The target is the PLAT repeat-containing protein from Thiorhodococcus drewsii.

Target sequence: MRLSPQQEINPSPFPLNVSQVQVPNGKYVKTGANVWSEYDASGKPTYKFRETNRDAWSVYLNDPSRNVQLQLDLHRKWVSYGEDGGPKRDLYRITSAKG

Starting nanobody, numbered sequentially rather than by an antibody scheme: QVQLQESGGGLVQPGGSLRLSCAASGSISSILSMGWYRQAPGKQREQVATIYRGGSTKYADSVKGRFTISRDNAKNTVYLQMNSLKPEDTAVYYCNALYLSRGQQLDKSWGQGTQVTVSS

In silico complex, binder last:
Amino acid sequence: MRLSPQQEINPSPFPLNVSQVQVPNGKYVKTGANVWSEYDASGKPTYKFRETNRDAWSVYLNDPSRNVQLQLDLHRKWVSYGEDGGPKRDLYRITSAKG
Amino acid sequence: QVQLQESGGGLVQPGGSLRLSCAASGSISSILSMGWYRQAPGKQREQVATIYRGGSTKYADSVKGRFTISRDNAKNTVYLQMNSLKPEDTAVYYCNALYLSRGQQLDKSWGQGTQVTVSS
């Protein structure tokens, strides 16, 4: 017996369909087919990224203007950064995400 | 918000050495990397050397074995020791820094550049 037919509450957006990721000091928003835009806490656009890949856990971004790579890790709830293709380190906690 | 002050450029003969310095100041929460790019007349700006927060480094192939980047964390200062200089090293050298501001925003700053001229 099921307790009640609650609306099946979809878990937080899956990495394969996420289009917005919130962090304490701003957000990342998919603004084109392979383009994400970063916004600061006041809503001002700051940087753009090219989406290079995604998988079941994460969206992967590259900003060649700074040679910075981001991983939007929806499983661990962290945005991580790397430079020049090197190892990534956790940068910002993900506070929410939308599909 | 972050200012970078370069020094140490100048005129030197081939085979000579120079040491560049770059100090970061301003509203900095932490420096994630500092490094040097260069631009010669008629060429694109190219990465020369970068030192990352953990101490690892990356060099352009053309300078490996001749240039050494180092850092003084207490002073937010990076140095580029340039040995065995060649005329091809003639360029304006720009310092850069990737950092977190006090608002925790990831940002990048550039210095105004210092001229290095290698000629006989």
């Amino acid at each position: 017996m099921r307790l009640s037919p609650q609306q099946e509450i979809n878990p937080s957006p899956f990495p394969l369909n996420v289009s917005q990721v919130q962090v304490p000091n701003g957000k990342y928003v998919k603004t084109g087919a392979n383009v994400w835009s970063e916004y600061d806490a006041s809503g001002k656009p700051t940087y753009k990224f090219r989406e290079t890949n995604r998988d079941a856990w994460s969206v992967y971004l590259n900003d060649p203007s700074r040679n910075v790579q981001l991983q939007l890790d929806l499983h661990r709830k962290w945005v991580s950064y790397g430079e020049d293709g090197g190892p990534k380190r956790d940068l910002y906690r993900i506070t929410s995400a939308k599909g | 918000q972050v200012q970078l002050q370069e020094s140490g450029g100048g005129l030197v003969q081939p085979g000579g050495s120079l040491r560049l310095s770059c100090a970061a100041s301003g509203s900095i929460s932490s420096i994630l990397s500092m490094g040097w790019y260069r631009q010669a007349p008629g060429k694109q700006r190219e990465q020369v050397a970068t030192i990352y927060r953990g101490g690892s480094t990356k060099y352009a192939d053309s300078v490996k074995g001749r240039f050494t980047i180092s850092r003084d964390n207490a002073k937010n200062t990076v140095y580029l020791q340039m040995n065995s200089l060649k005329p091809e090293d003639t360029a304006v050298y720009y310092c850069n820094a990737l950092y977190l501001s006090r608002g925790q925003q990831l940002d990048k700053s550039w210095g105004q550049g210092t001229q290095v001229t290698v000629s006989s």

Every structure and outcome here is a computed prediction, and no binding has been measured.

## Trial 1: L100V+D107G

The binder with L100V+D107G is predicted to underperform the template, which is the starting nanobody. In the template's CDR3 loop, Leu100 rests against target Leu91 and Asp107 hydrogen-bonds to target Tyr47. Valine has less reach than leucine, and glycine has no side chain to accept that bond. The variant cannot be placed reliably on the target, so either swap could be responsible, and neither is kept.

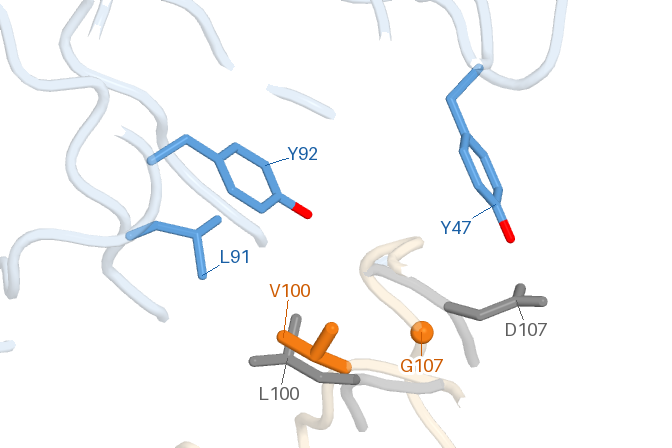
L100V+D107G near target Tyr47, Leu91 and Tyr92, with old side chains in gray, new ones in orange and target residues in blue. Each close-up shows one of several predicted models, with close polar atoms joined by dashes; a bond that most other predictions lack is treated as absent in the text.

## Trial 2: Q105Y

Carrying Q105Y, the binder is expected to attach to the target much less firmly. Gln105, in CDR3, hydrogen-bonds to target Glu38, whereas the tyrosine variant has no dependable docked position. Tyrosine can also donate a hydrogen bond, but its long, rigid ring may not fit here. The template is unchanged.

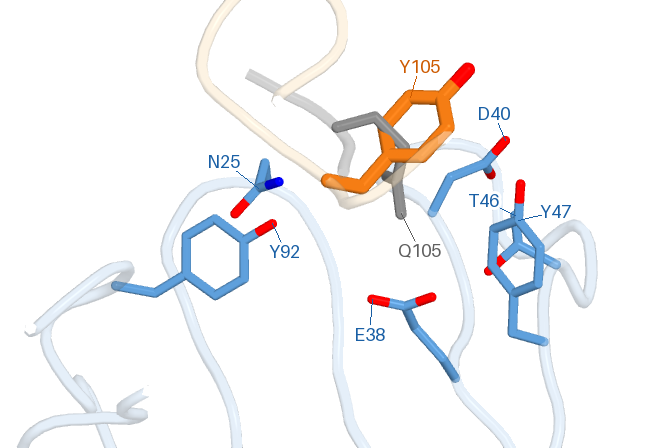
Q105Y with target Glu38, Asp40, Thr46 and Tyr47.

## Trial 3: L100K+L106I+D107L

Following L100K+L106I+D107L, the modelled complex is much less stable. Binder Leu106 makes backbone hydrogen bonds to target Arg66 and Tyr92 and, like binder Leu100, lies against target Leu91. The swaps put a charge beside that leucine, add branching next to the bonded backbone and remove the carboxylate that bonds to target Tyr47. Any of these could contribute, since the new arrangement is unresolved. All three are dropped.

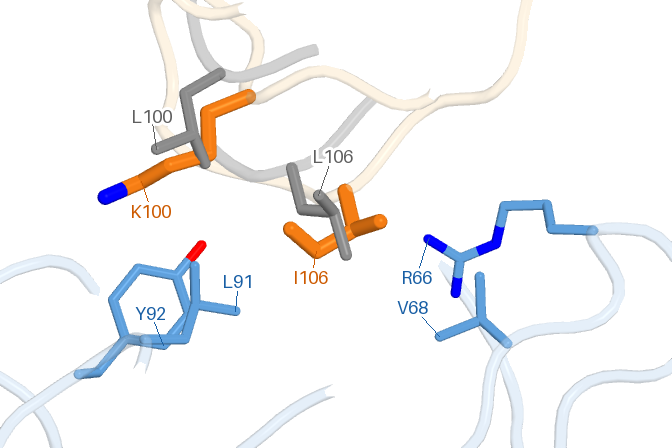
L106I and L100K with target Arg66, Val68, Leu91 and Tyr92.

## Trial 4: Y52R+L100Y

The binder with Y52R+L100Y falls far short of the template in the prediction. Tyr52, in CDR2, sits against target Glu83, and an arginine could in principle pair with that acid, but no trustworthy pose emerges. Losing the ring at binder position 52 or crowding target Leu91 with a ring at position 100 may be the cause. The template stands.

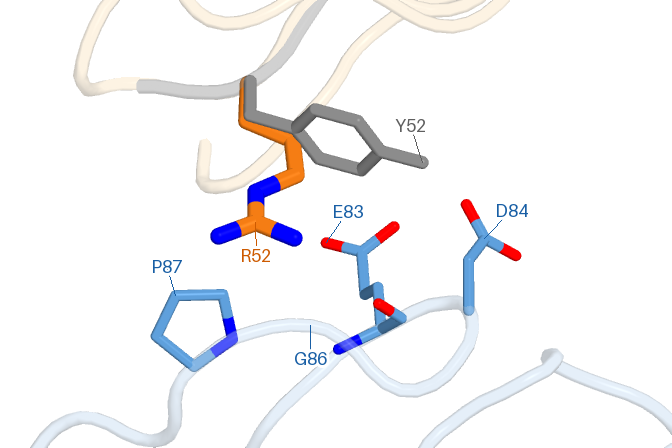
Y52R, overlaid on the template's pose, with target Glu83, Asp84, Gly86 and Pro87.

## Trial 5: G103S+L106F

Carrying G103S+L106F, the binder is predicted to hold the target less firmly. Gly103, in CDR3, only grazes target Asn25, while binder Leu106 contributes both packing and backbone bonds. Phenylalanine may be too bulky there, or serine may restrict the loop. The variant's placement is too uncertain to tell, and both swaps are discarded.

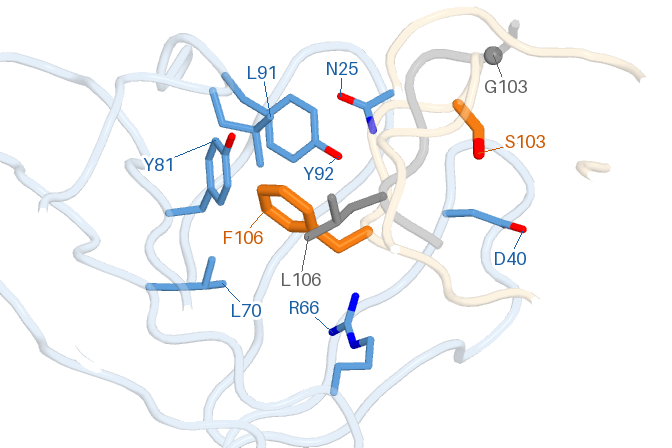
G103S+L106F, overlaid on the template's pose, with target Asn25, Arg66, Leu91 and Tyr92.

## Trial 6: K108E

Following K108E, the computed complex is far less stable. Lys108, in CDR3, lies along target Arg66 and hydrogen-bonds to its backbone. Glutamate might seem a natural partner for arginine, but it cannot donate a hydrogen bond to a backbone carbonyl. The variant does not dock convincingly, which suggests that this position needs a donor or a positive charge. The binder keeps Lys108.

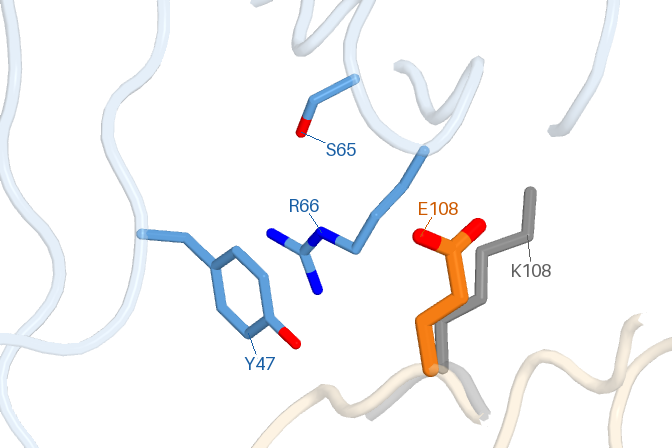
K108E, overlaid on the template's pose, with target Tyr47, Ser65 and Arg66.

## Trial 7: S33A

The binder with S33A is expected to underperform the template. Ser33, in CDR1, hydrogen-bonds to target Glu83, and alanine lacks only the hydroxyl that makes this bond. Although the variant's own contacts are uncertain, the result suggests that a donor facing this acid is useful. The swap is not retained.

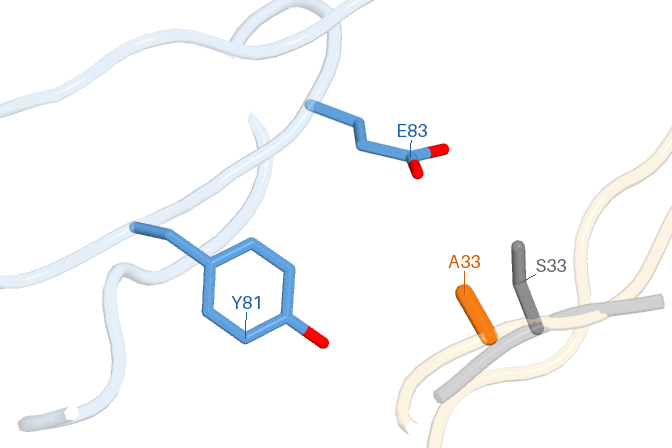
S33A with target Tyr81 and Glu83.

## Trial 8: L32A

Carrying L32A, the binder is predicted to attach far less firmly. Leu32, in CDR1, rests on target Tyr81, and a methyl group probably cannot reach far enough to cover that ring. No reliable pose is found for the variant. So large an effect from one swap points to an important hydrophobic contact, and the binder keeps Leu32.

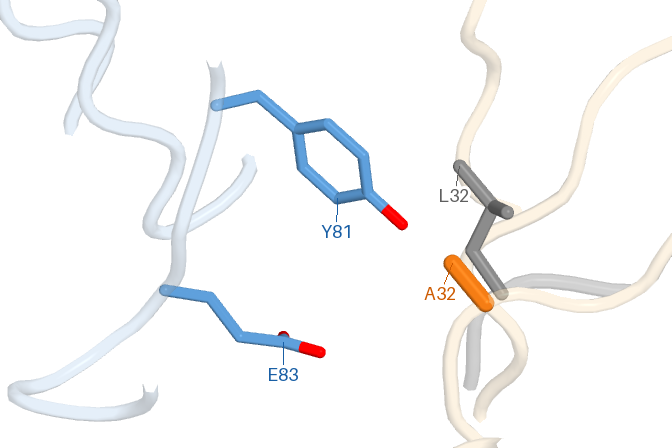
L32A with target Tyr81 and Glu83.

## Trial 9: S33H+D107W

Following S33H+D107W, the complex is modelled as less stable. Two small polar binder residues, bonded to target Glu83 and Tyr47 respectively, give way to rings. Both rings can form hydrogen bonds, but they need more room and different geometry. With no clear docking, their effects cannot be separated, and the template remains.

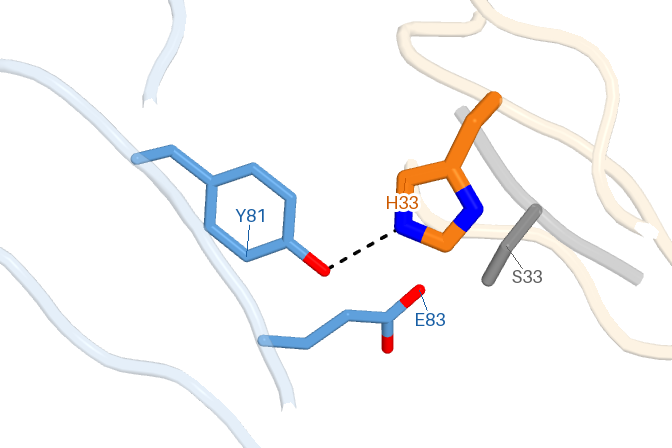
S33H with target Tyr81 and Glu83.

## Trial 10: K58H+K108E

The binder with K58H+K108E is computed to trail the template by a wide margin. Lys58, in CDR2, makes only marginal contact with target Asp84, and the variant's position is unresolved. K108E alone causes a large predicted loss, probably by removing the donor to the backbone of target Arg66, so little is learned about histidine. Neither swap is kept.

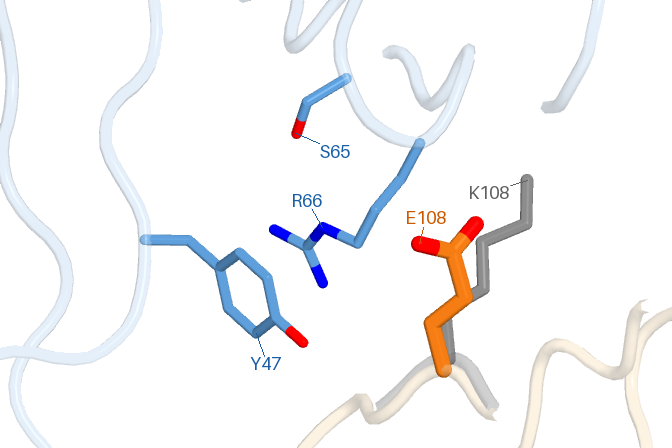
K108E, overlaid on the template's pose, with target Tyr47, Ser65 and Arg66.

## Trial 11: S33A+Q104S+Q105Y

Carrying S33A+Q104S+Q105Y, the binder is expected to grip the target much less firmly. Gln104, in CDR3, makes backbone hydrogen bonds with target Asn25 and Tyr92, which serine could in principle preserve. The other two swaps alter the side chains bonded to target Glu83 and Glu38, and each is unfavorable alone. They may well explain the poorly defined complex. The template is unchanged.

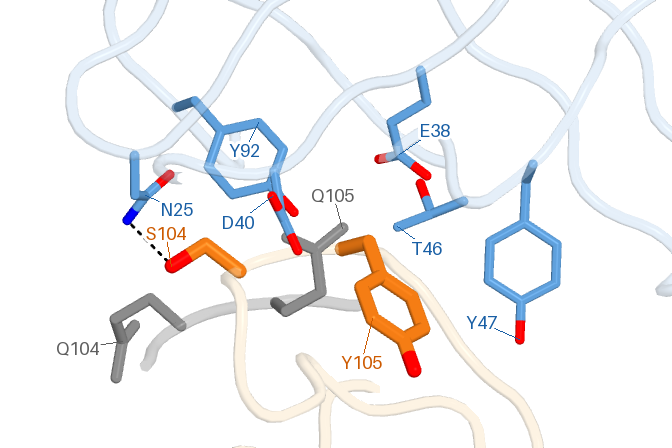
Q104S and Q105Y with target Asn25, Glu38, Tyr47 and Tyr92.

## Trial 12: S33I+K108P

Following S33I+K108P, the predicted complex is much less stable. Isoleucine cannot replace the binder's hydroxyl bond to target Glu83. Proline cannot replace the lysine's bond to the backbone of target Arg66, and it also constrains CDR3. The variant has no credible pose to show which matters more, and both swaps are dropped.

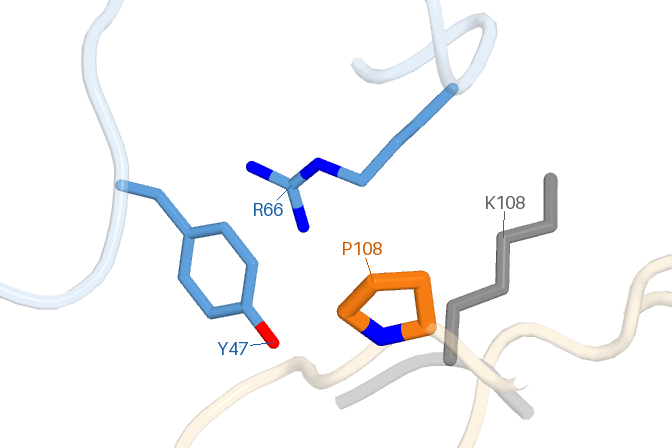
K108P with target Tyr47 and Arg66.

## Trial 13: L32V+L106Y

The binder with L32V+L106Y is predicted to underperform the template severely. The leucine against target Tyr81 becomes shorter, and the leucine against target Leu91 becomes a large ring with a polar tip. A gap at the first site or crowding at the second would agree with earlier trials, but the docking is too uncertain to confirm either. Both leucines stay.

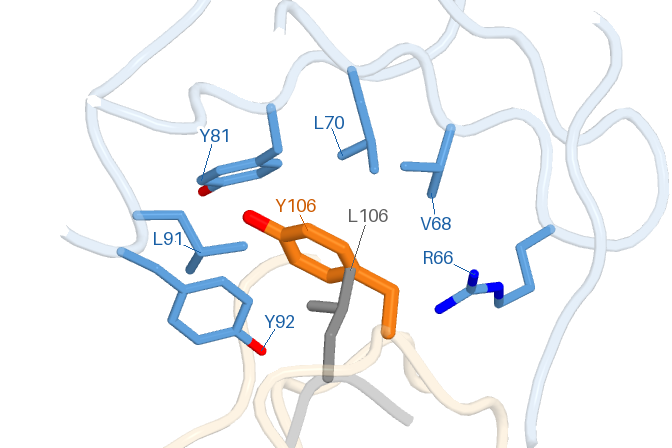
L106Y, overlaid on the template's pose, with target Arg66, Tyr81, Leu91 and Tyr92.

## Trial 14: Q105I

Carrying Q105I, the binder is expected to attach more firmly. The glutamine's hydrogen bond to target Glu38 gives way to isoleucine packing against target Glu38, Thr46 and Tyr47. Given the result with tyrosine, this site seems to suit a compact nonpolar side chain and can do without the bond.

Elsewhere, binder Gln47, Lys58 and Leu106 gain contact with target Asp84, Gly86 and Tyr81, respectively. Binder Leu98 leaves target Val68, and binder Leu106 loses its backbone bond to target Tyr92. This variant becomes the template.

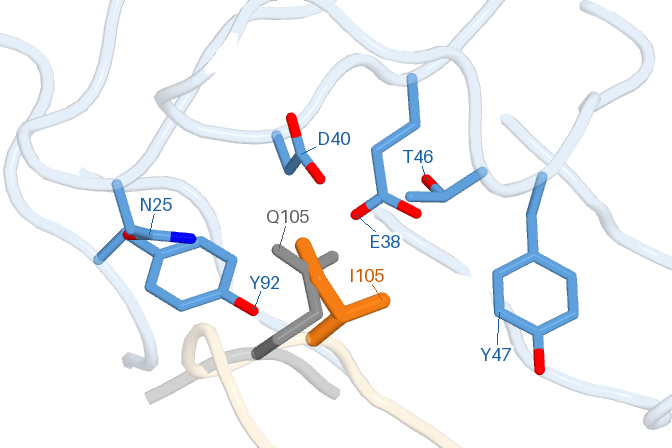
Q105I with target Glu38, Asp40, Thr46 and Tyr47.

## Trial 15: L98F+K108R

Following L98F+K108R, the modelled complex is much more stable. In CDR3, Leu98 lies against target Tyr81 and Glu83, whereas the larger Phe98 meets target Val68 and Glu83. Binder Arg108 preserves the lysine's bond to the backbone of target Arg66, though not its packing there, and the salt bridge moves from target Glu83 to Asp84.

Binder Leu106 regains its backbone bond to target Tyr92 and touches target Val68. Binder Gln47, Ser56 and Lys58 lose their contacts with target Asp84, Arg89 and Gly86, respectively. Fuller packing and arginine's additional donors could both help, but neither swap is tested alone. Both enter the template.

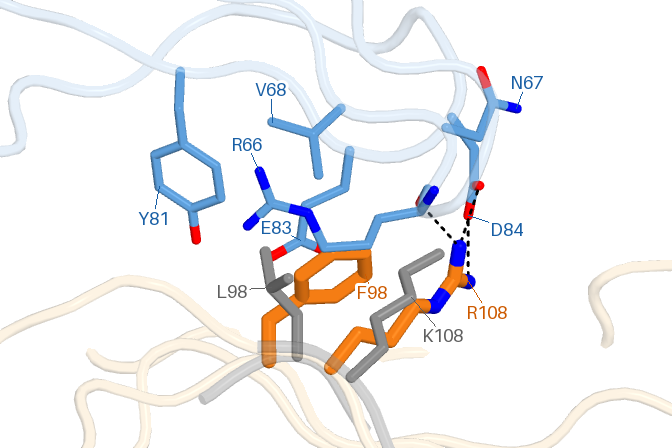
L98F+K108R with target Arg66, Val68, Tyr81, Glu83 and Asp84.

## Trial 16: Y52W+K58R+G103R

The binder with Y52W+K58R+G103R is predicted to outbind the template. Binder Tyr52 now rests on target Arg89, and the broader Trp52 covers target Pro87 as well. Binder Lys58 has no steady partner, while Arg58 lies against target Pro87 and hydrogen-bonds to the backbone of target Gly85. Binder Arg103 replaces a glancing contact with target Asn25 by packing and a salt bridge with target Asp40.

Binder Ser33 loses its bond to target Glu83, but framework Tyr37 switches to that acid from target Asp84. Binder Ser56 bonds to target Arg89 again, binder Leu100 meets target Tyr92, and binder Phe98 leaves target Glu83. Each new side chain adds contacts, so the gain cannot be assigned to one. All three are carried forward.

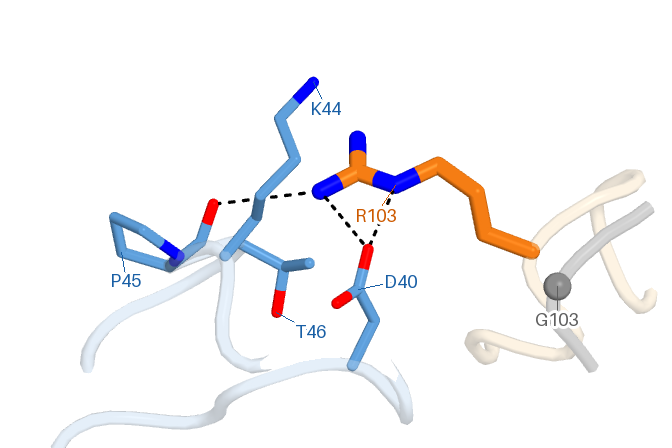
G103R with target Asp40, Lys44, Pro45 and Thr46.

## Trial 17: Q104T+I105Y

Carrying Q104T+I105Y, the binder is computed to attach far less firmly. In the template, Gln104 touches target Asn25 and bonds through its backbone to target Tyr92, while Ile105 nestles among target Glu38, Asp40, Thr46 and Tyr47. As with every variant bearing Tyr105, no dependable pose results. The ring is therefore the likelier cause, though threonine may contribute. The template stands.

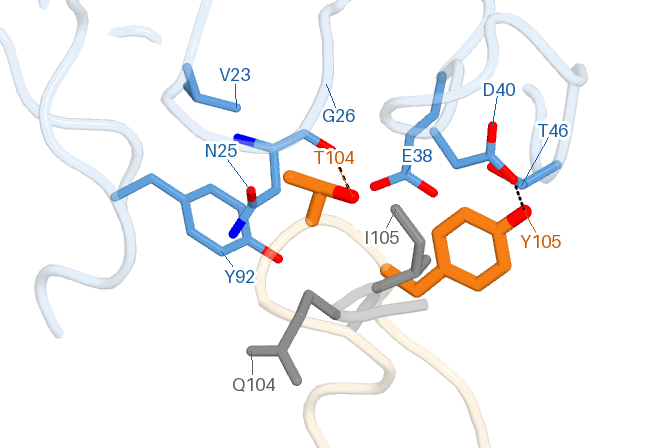
Q104T+I105Y with target Asn25, Glu38, Asp40, Thr46 and Tyr92.

## Trial 18: L32I+R58N+L106V

Following L32I+R58N+L106V, the complex is expected to be far less stable. Both binder leucines touch target Tyr81, and their replacements branch closer to the backbone, which may spoil the fit despite similar hydrophobicity. Asparagine may be too short to reach target Gly85 as arginine does. The new contacts cannot be determined, and none of the swaps is kept.

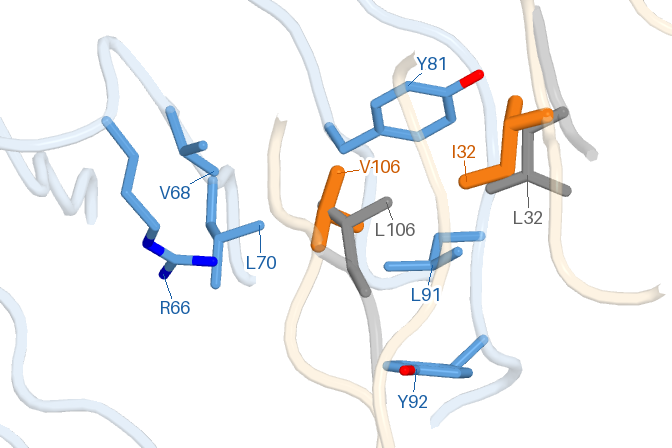
L32I and L106V, overlaid on the template's pose, with target Arg66, Tyr81, Leu91 and Tyr92.

## Trial 19: R58T+R103D

The binder with R58T+R103D is predicted to fall well below the template. Threonine lacks the arginine's reach toward target Gly85 and Pro87, and aspartate puts a like charge where the binder pairs with target Asp40. Repulsion is plausible, but the variant's placement is unreliable and the two effects are not separated. Both arginines remain.

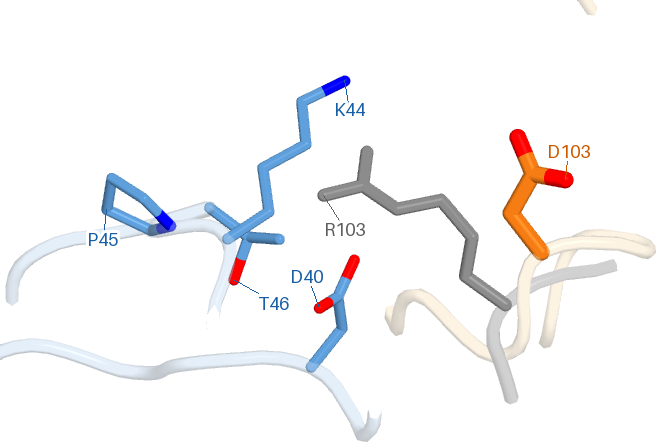
R103D with target Asp40, Lys44, Pro45 and Thr46.

## The resulting design

The best design is that of trial 16, carrying Y52W+K58R+L98F+G103R+Q105I+K108R. It has a confidently modelled interface and is predicted to bind far better than the starting nanobody.

Final sequence: QVQLQESGGGLVQPGGSLRLSCAASGSISSILSMGWYRQAPGKQREQVATIWRGGSTRYADSVKGRFTISRDNAKNTVYLQMNSLKPEDTAVYYCNAFYLSRRQILDRSWGQGTQVTVSS

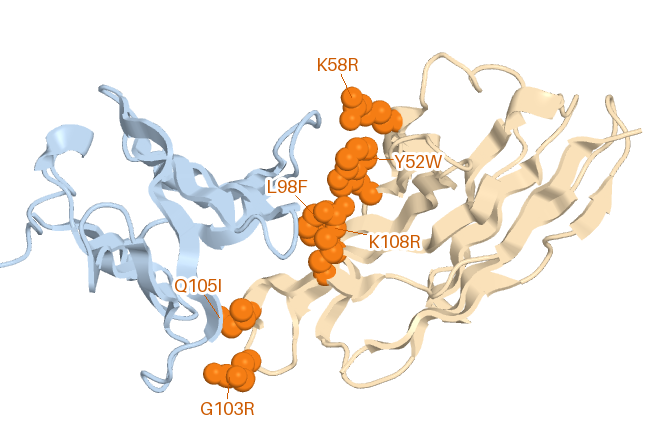
The whole final complex, with the target in pale blue, the binder in pale orange and side chains that differ from the start as orange spheres.

## What the target wants

The predictions favor an interface carried mainly by CDR3, with binder Gln104 and Leu106 making backbone bonds to target Tyr92 and Leu106 another to target Arg66. They favor hydrophobic cover for target Tyr81 from binder Leu32, Phe98 and Leu106, with Leu106 also on target Leu91 and Leu100 on target Tyr92. Binder position 105 prefers a compact nonpolar residue such as isoleucine beside target Thr46 and Tyr47.

Around this core, the favored design matches charges and supplies hydrogen bonds. Binder Arg103 pairs with target Asp40, and binder Asp107 bonds to target Tyr47 and pairs with target Arg66. Binder Arg108 reaches target Glu83 and the backbone of target Arg66 and Asn67, while binder Tyr37 also bonds to target Glu83. In CDR2, a broad ring at 52, a hydroxyl at 56 and a long donor at 58 together engage target Gly85, Pro87 and Arg89.

Single swaps argue most directly against alanine at binder position 32, tyrosine at 105, glutamate at 108 and, in the starting design, alanine at 33. With less certainty, because they come only from combined swaps, the predictions also disfavor replacing binder Leu100, Leu106 or Asp107, shortening Arg58, or placing an acid at 103.